The surface covered by the binder, on a flagellar protein from Paenibacillus, was a helical stretch bearing both charged and hydrophobic side chains, with a loop on either side. The binder was a nanobody, numbered here sequentially along its chain. Nothing was measured at the bench: all structures and outcomes were computed.

Target sequence: MSLNVVNCYRCGKIHIKNSYNMCPNCIKEVEQQYLKCTEYLRQNKQCTLQELSDATGVPVNVITKFIREGRISIRSNPNVVYHCEVCGTDIREGTICESCRARLAKEASHIQEDEKRRLAQQQQENNASYNIKDRLKDRLK

Starting nanobody: QVQLVESGGGLVQAGGSLRLSCAASGSISRFDAMGWYRQAPGKQRELVAAIGNFGSTLYADSVKGRFTLSRDNAKNTVYLQMNSLKPEDTAVYYCNVLRGIDYWGQGTQVTVSS

Predicted structure:
Amino acid sequence: MSLNVVNCYRCGKIHIKNSYNMCPNCIKEVEQQYLKCTEYLRQNKQCTLQELSDATGVPVNVITKFIREGRISIRSNPNVVYHCEVCGTDIREGTICESCRARLAKEASHIQEDEKRRLAQQQQENNASYNIKDRLKDRLK
Amino acid sequence: QVQLVESGGGLVQAGGSLRLSCAASGSISRFDAMGWYRQAPGKQRELVAAIGNFGSTLYADSVKGRFTLSRDNAKNTVYLQMNSLKPEDTAVYYCNVLRGIDYWGQGTQVTVSS
């Protein structure tokens, strides 16, 4: 039997590796936090992120993670905002604002094109080496 | 999209018991919590109980100790055991998924006579 054990991302305790990257106790704690946040948001449409955090005892970063992961909808909660991780402007979805997303996507495309050029050059060098090797074999016969 | 089928309501005398069930089908995430809400005539819909996929529960103060919510993840079904029923528990009971969606079924009527 092969059991993979890891440290819990949240509390550090050793547990059997799972898709949540948390021990069973922390999984239940996060689930409880989720239930509290969801019900508070339904009851308090005009609350802010800080008010939600204060009322539920759930840290702002945990609530923000729930929203970013799509587990909690803030569609009906207009005063809930958080910050773009790159530029700090207020956003209500995702991790980064639309402007930062577009810029980073352009940068990633350039990196991908540079990698394709590098691999293609390596392939051409390999083919040239192979062709020389074949020509040499023919001459030795 | 999620389909919800509530059942188990009825008429019962005060002090009695009922068990409600709600079967869910369709696009259900392993992170989705399910719960029961109720609405009495002239009142706002309120949460009765919610349960997460991993067994965490949340109960309204008015039902703590009397109602027990359980979940069968294999069937995507939740059961609300309602004991020591009071006339104040009379309402239409609705099942829902706690993703903040606006889908409400017809509900199931619970009537508690004195």

Each mutant was compared with the reference, meaning the best design up to that point, initially the starting nanobody.

For F54P, predicted binding deteriorated sharply relative to the reference. The binder's Phe54, in CDR2, had rested against the target's Tyr20, Ile27 and Glu31, with a backbone hydrogen bond to Glu31. The mutant could not be placed reliably on the target. Proline lacks both an aromatic ring and a backbone NH, so it probably compromised packing and hydrogen bonding together.

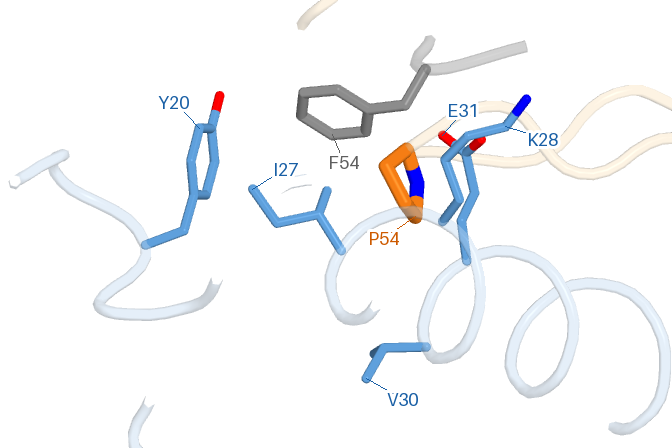
F54P laid onto the reference pose near target Tyr20, Ile27 and Glu31, with the old side chain gray, the new one orange and target residues blue. The close-ups each come from a single predicted structure, whose polar contacts are dashed; the description keeps to bonds found in a majority of the models.

The binder bearing G55L+S56F was predicted to stick far less well than the reference. In CDR2, Gly55 and Ser56 had both hydrogen-bonded to the target's Glu31 through their backbones, and the serine had also bonded to Glu31 and the Lys28 backbone through its hydroxyl. No dependable complex emerged. Two bulky hydrophobic groups may have crowded this polar turn, though neither could be blamed individually.

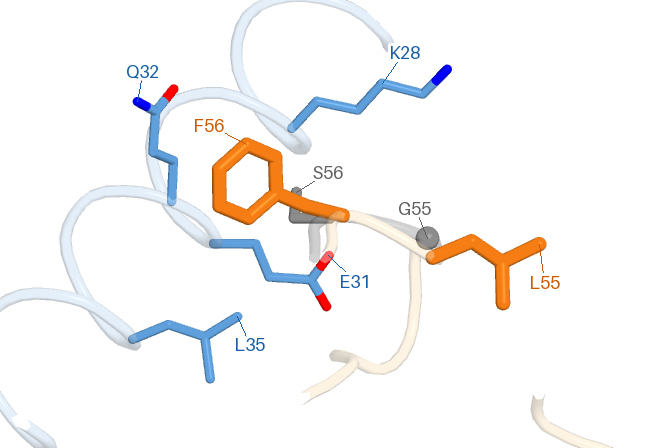
G55L+S56F beside target Lys28, Glu31, Gln32 and Leu35.

With L58F+R99H, predicted binding moved steeply downward. The binder's Leu58, in CDR2, had lain against the target's Leu35 and Glu39, while Arg99, in CDR3, only grazed Tyr34 and Ser73. The mutant's position was too uncertain to read contacts from. A rigid ring might fit poorly where leucine sat, but the histidine could also have contributed.

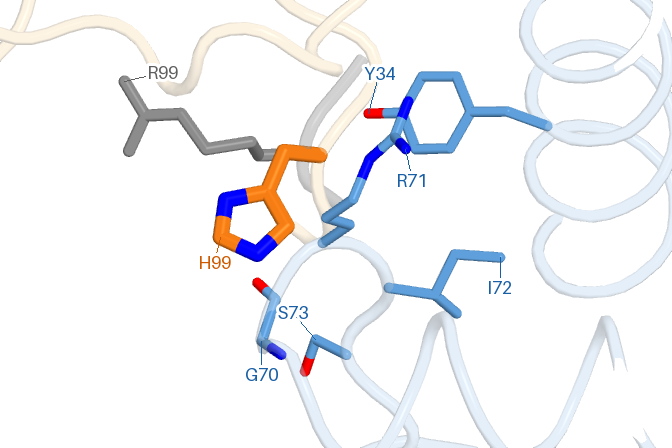
R99H laid onto the reference pose near target Tyr34, Arg71 and Ser73.

The F31Y+S56T mutant performed better than the reference in the prediction. In CDR1, Phe31 had packed against the target's Tyr20 and Arg71, and Tyr31 kept only the latter contact. The binder's Thr56 held on to Glu31 and Gln32 and reached Leu35, but gave up the bond to the Lys28 backbone.

Nearby, the binder's Ala33 met the target's Tyr34, Asn53 bonded to Tyr20 and Phe54 reached Pro24, while Thr57 lost its backbone bond to Gln32. This comparison alone could not divide the credit. Both substitutions were carried forward.

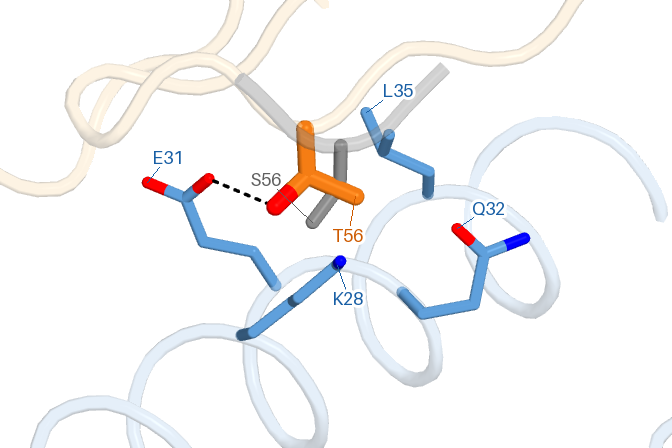
S56T beside target Lys28, Glu31, Gln32 and Leu35.

When T56S was applied, predicted binding went down. This reversal restored the hydrogen bonds from the binder's Ser56 to the target's Lys28 and from Thr57 to Gln32, but lost the contact with Leu35. Since Tyr31 remained, it isolated a benefit of threonine. Its extra methyl group, by adding packing or steadying the turn, apparently mattered more than those bonds, and Thr56 stayed.

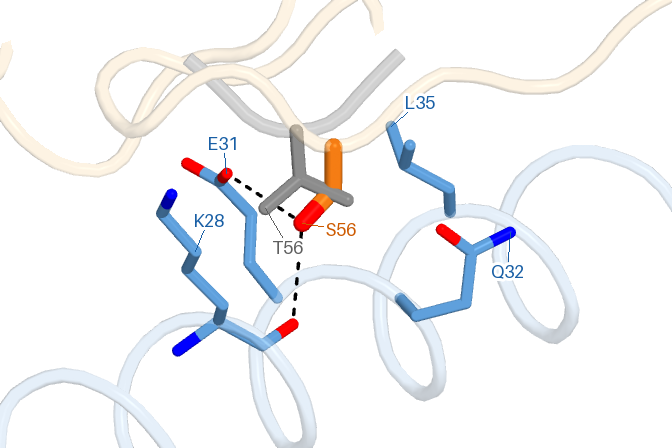
T56S beside target Lys28, Glu31, Gln32 and Leu35.

For L58I, predicted binding deteriorated greatly. Both leucine and isoleucine at this CDR2 position packed against the target's Leu35, so the contacts did not explain the drop. The two are isomers, which suggested that side-chain shape counted here as well as hydrophobicity.

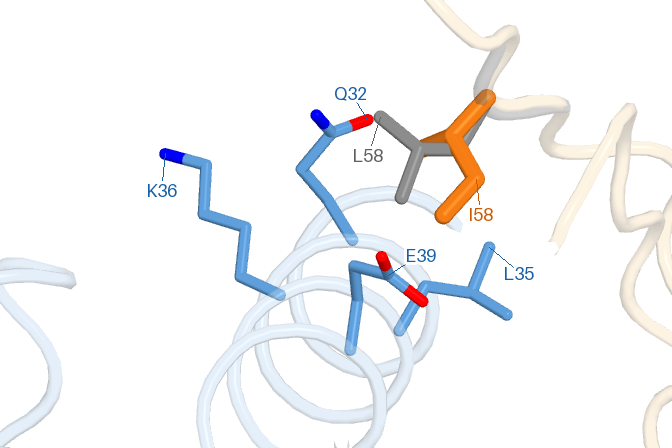
L58I beside target Gln32, Leu35, Lys36 and Glu39.

The binder bearing G100D was expected to stick better than the reference. Gly100, in CDR3, had only brushed the target's Ser73 and Arg75. Aspartate packed against Ser73 and formed a salt bridge with Arg75. The gain plausibly came from putting a negative charge within reach of a positive one, where there had been no side chain at all. This mutant became the reference.

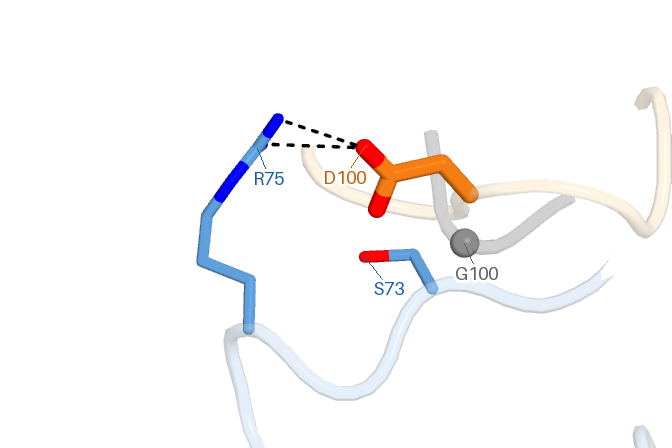
G100D beside target Ser73 and Arg75.

With T57V, predicted binding showed no clear movement either way. Threonine and valine at this CDR2 position each made only glancing contact with the target's Gln32 and Leu35. They are similar in shape, and the hydroxyl seemed to contribute little. The reference kept Thr57.

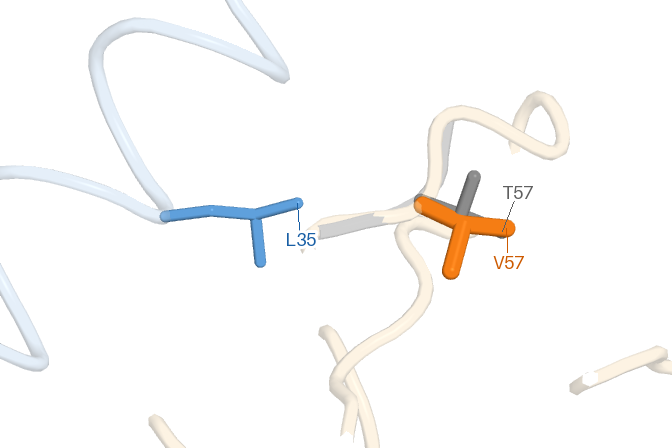
T57V beside target Leu35.

The D102P mutant performed far worse than the reference in the prediction. Asp102, in CDR3, had formed its own salt bridge with the target's Arg75, and the mutant yielded no trustworthy binding arrangement. Proline removed the charge and restricted the backbone, and either change could have unsettled the loop.

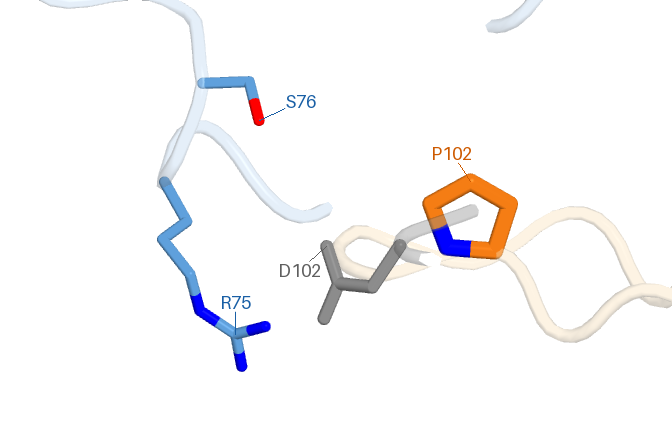
D102P laid onto the reference pose near target Arg75 and Ser76.

When Y31A+T56W was applied, predicted binding fell heavily. In the current reference, the binder's Tyr31 lay against the target's Tyr20 and Arg71, while Thr56 hydrogen-bonded to Glu31 and packed against it and Gln32. The mutant could not be positioned with confidence. Alanine removed an aromatic surface, and tryptophan put a large ring where a small hydroxyl-bearing residue had fitted. Either could have accounted for the loss.

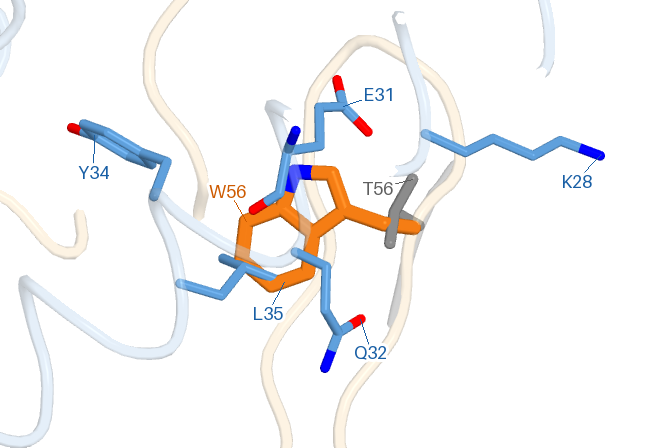
T56W laid onto the reference pose near target Lys28, Glu31, Gln32 and Leu35.

For G55N, predicted binding deteriorated severely. The binder's Gly55 by now made only marginal contact with the target's Glu31, as did the asparagine. The differences lay elsewhere: the binder's Arg30 lost its hold on Ser19 and Asn53 its bond to Tyr20, although Phe54 gained packing against Glu31. Glycine may have allowed a CDR2 turn that positioned its neighbours, which would also fit the earlier result with leucine here.

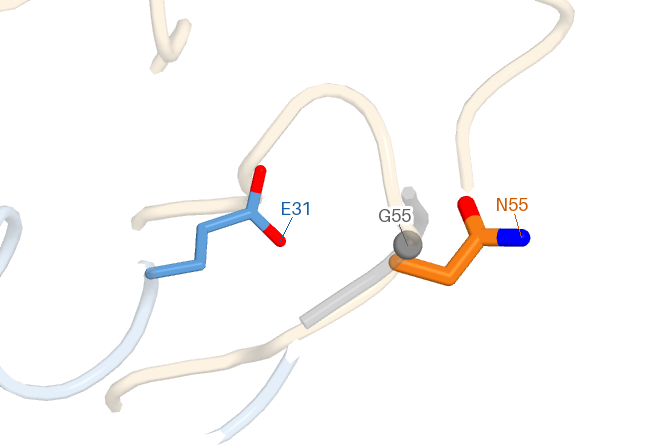
G55N beside target Glu31.

The binder bearing F54L was predicted to stick much less well than the reference. Phe54 had spread across the target's Tyr20, Pro24, Ile27 and Lys28. Leucine kept the backbone bond to Glu31 but packed only against Ile27 and Glu31.

Distant contacts shifted too. The binder's Arg45 lost its backbone bond to the target's Arg42, Arg99 traded its bond to Ser73 for one to Arg42, and Asp100 lost its salt bridge to Arg75. Together with the proline result, this suggested that the broad ring helped seat the whole nanobody.

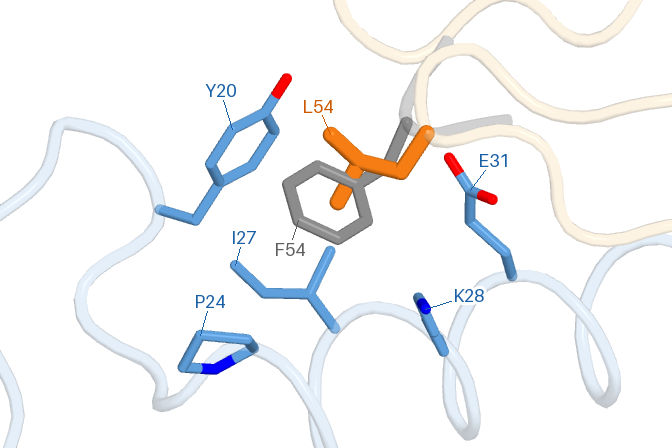
F54L beside target Tyr20, Pro24, Ile27, Lys28 and Glu31.

With I101L, predicted binding moved upward. Ile101, in CDR3, had scarcely reached the target's Arg42, whereas leucine packed against it, and the binder's Arg99 gained contact with Gly70. Arginine's long hydrocarbon stem offers a packing surface, and leucine, branching farther from the backbone, probably met it more comfortably. The substitution was carried forward.

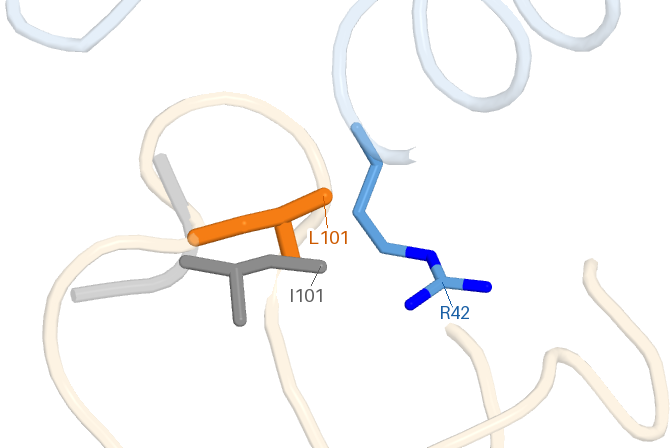
I101L beside target Arg42.

The L98I+L101M mutant performed worse than the reference in the prediction. Both CDR3 positions kept their target partners, Thr38 for position 98 and Arg42 for position 101. However, the binder's Ala33 lost contact with Tyr34, and Arg99 lost both its packing against Gly70 and its backbone bond to Ser73. The new shapes may have displaced the loop, but their separate effects were unknown.

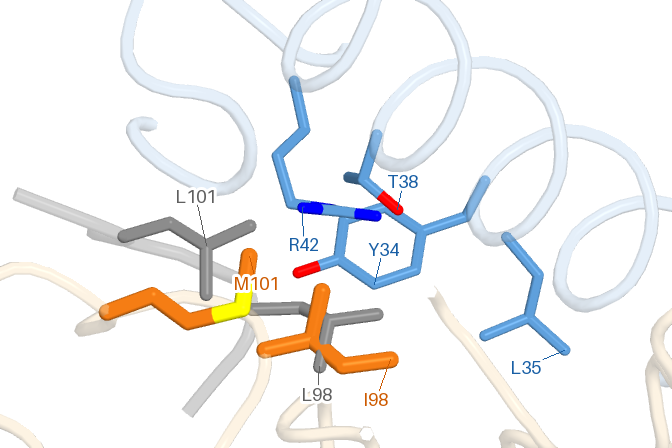
L98I+L101M beside target Tyr34, Leu35, Thr38 and Arg42.

When L58Y was applied, predicted binding dropped steeply. The binder's Leu58 had packed against the target's Leu35, and with tyrosine no credible complex was found. This showed that a ring here could be damaging on its own. Since isoleucine had also fared badly, the site appeared to favor leucine's particular shape.

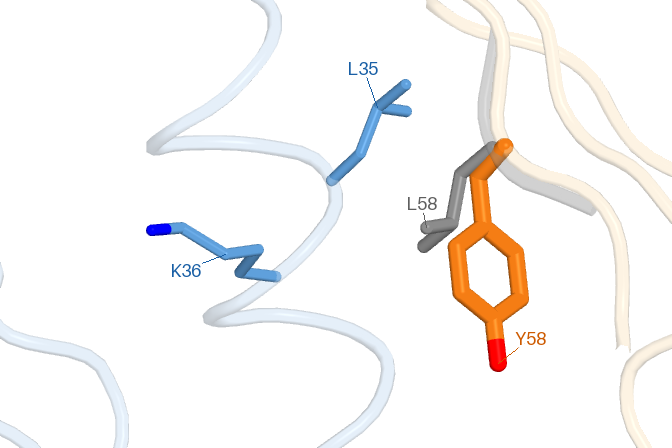
L58Y laid onto the reference pose near target Leu35 and Lys36.

The best design overall carried F31Y+S56T+G100D+I101L. It was predicted to bind far better than the starting nanobody, with a confidently modelled interface.

Final nanobody: QVQLVESGGGLVQAGGSLRLSCAASGSISRYDAMGWYRQAPGKQRELVAAIGNFGTTLYADSVKGRFTLSRDNAKNTVYLQMNSLKPEDTAVYYCNVLRDLDYWGQGTQVTVSS

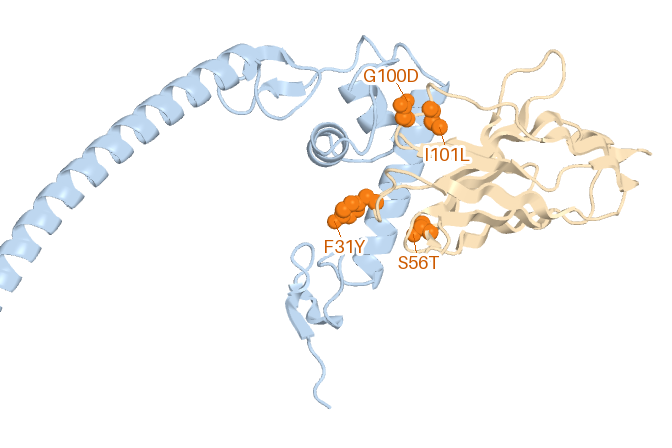
The whole final complex, with the target pale blue, the binder pale orange and side chains that differ from the start shown as orange spheres.

Along the target's helical stretch, the predictions favored a broad aromatic ring at binder position 54, covering Tyr20, Pro24, Ile27 and Lys28. They favored glycine at 55, a small hydrogen-bonding side chain at 56 facing Glu31, with threonine ahead of serine, and leucine at 58 against Leu35. Position 57 accepted threonine or valine. The binder's Tyr31 covered the target's Arg71, though its advantage over phenylalanine was never isolated.

In CDR3, the predictions favored aspartates at 100 and 102 facing the target's Arg75, and leucine at 101 against Arg42. The binder's Leu98 rested on Thr38, and the backbone of Arg99 paired with Ser73. The changes to avoid were proline at 54 or 102, a smaller side chain at 54, replacements for Gly55 or Leu58 and, on evidence from double mutants only, large rings at 56. Even between leucine and isoleucine, this surface was predicted to be sensitive to shape.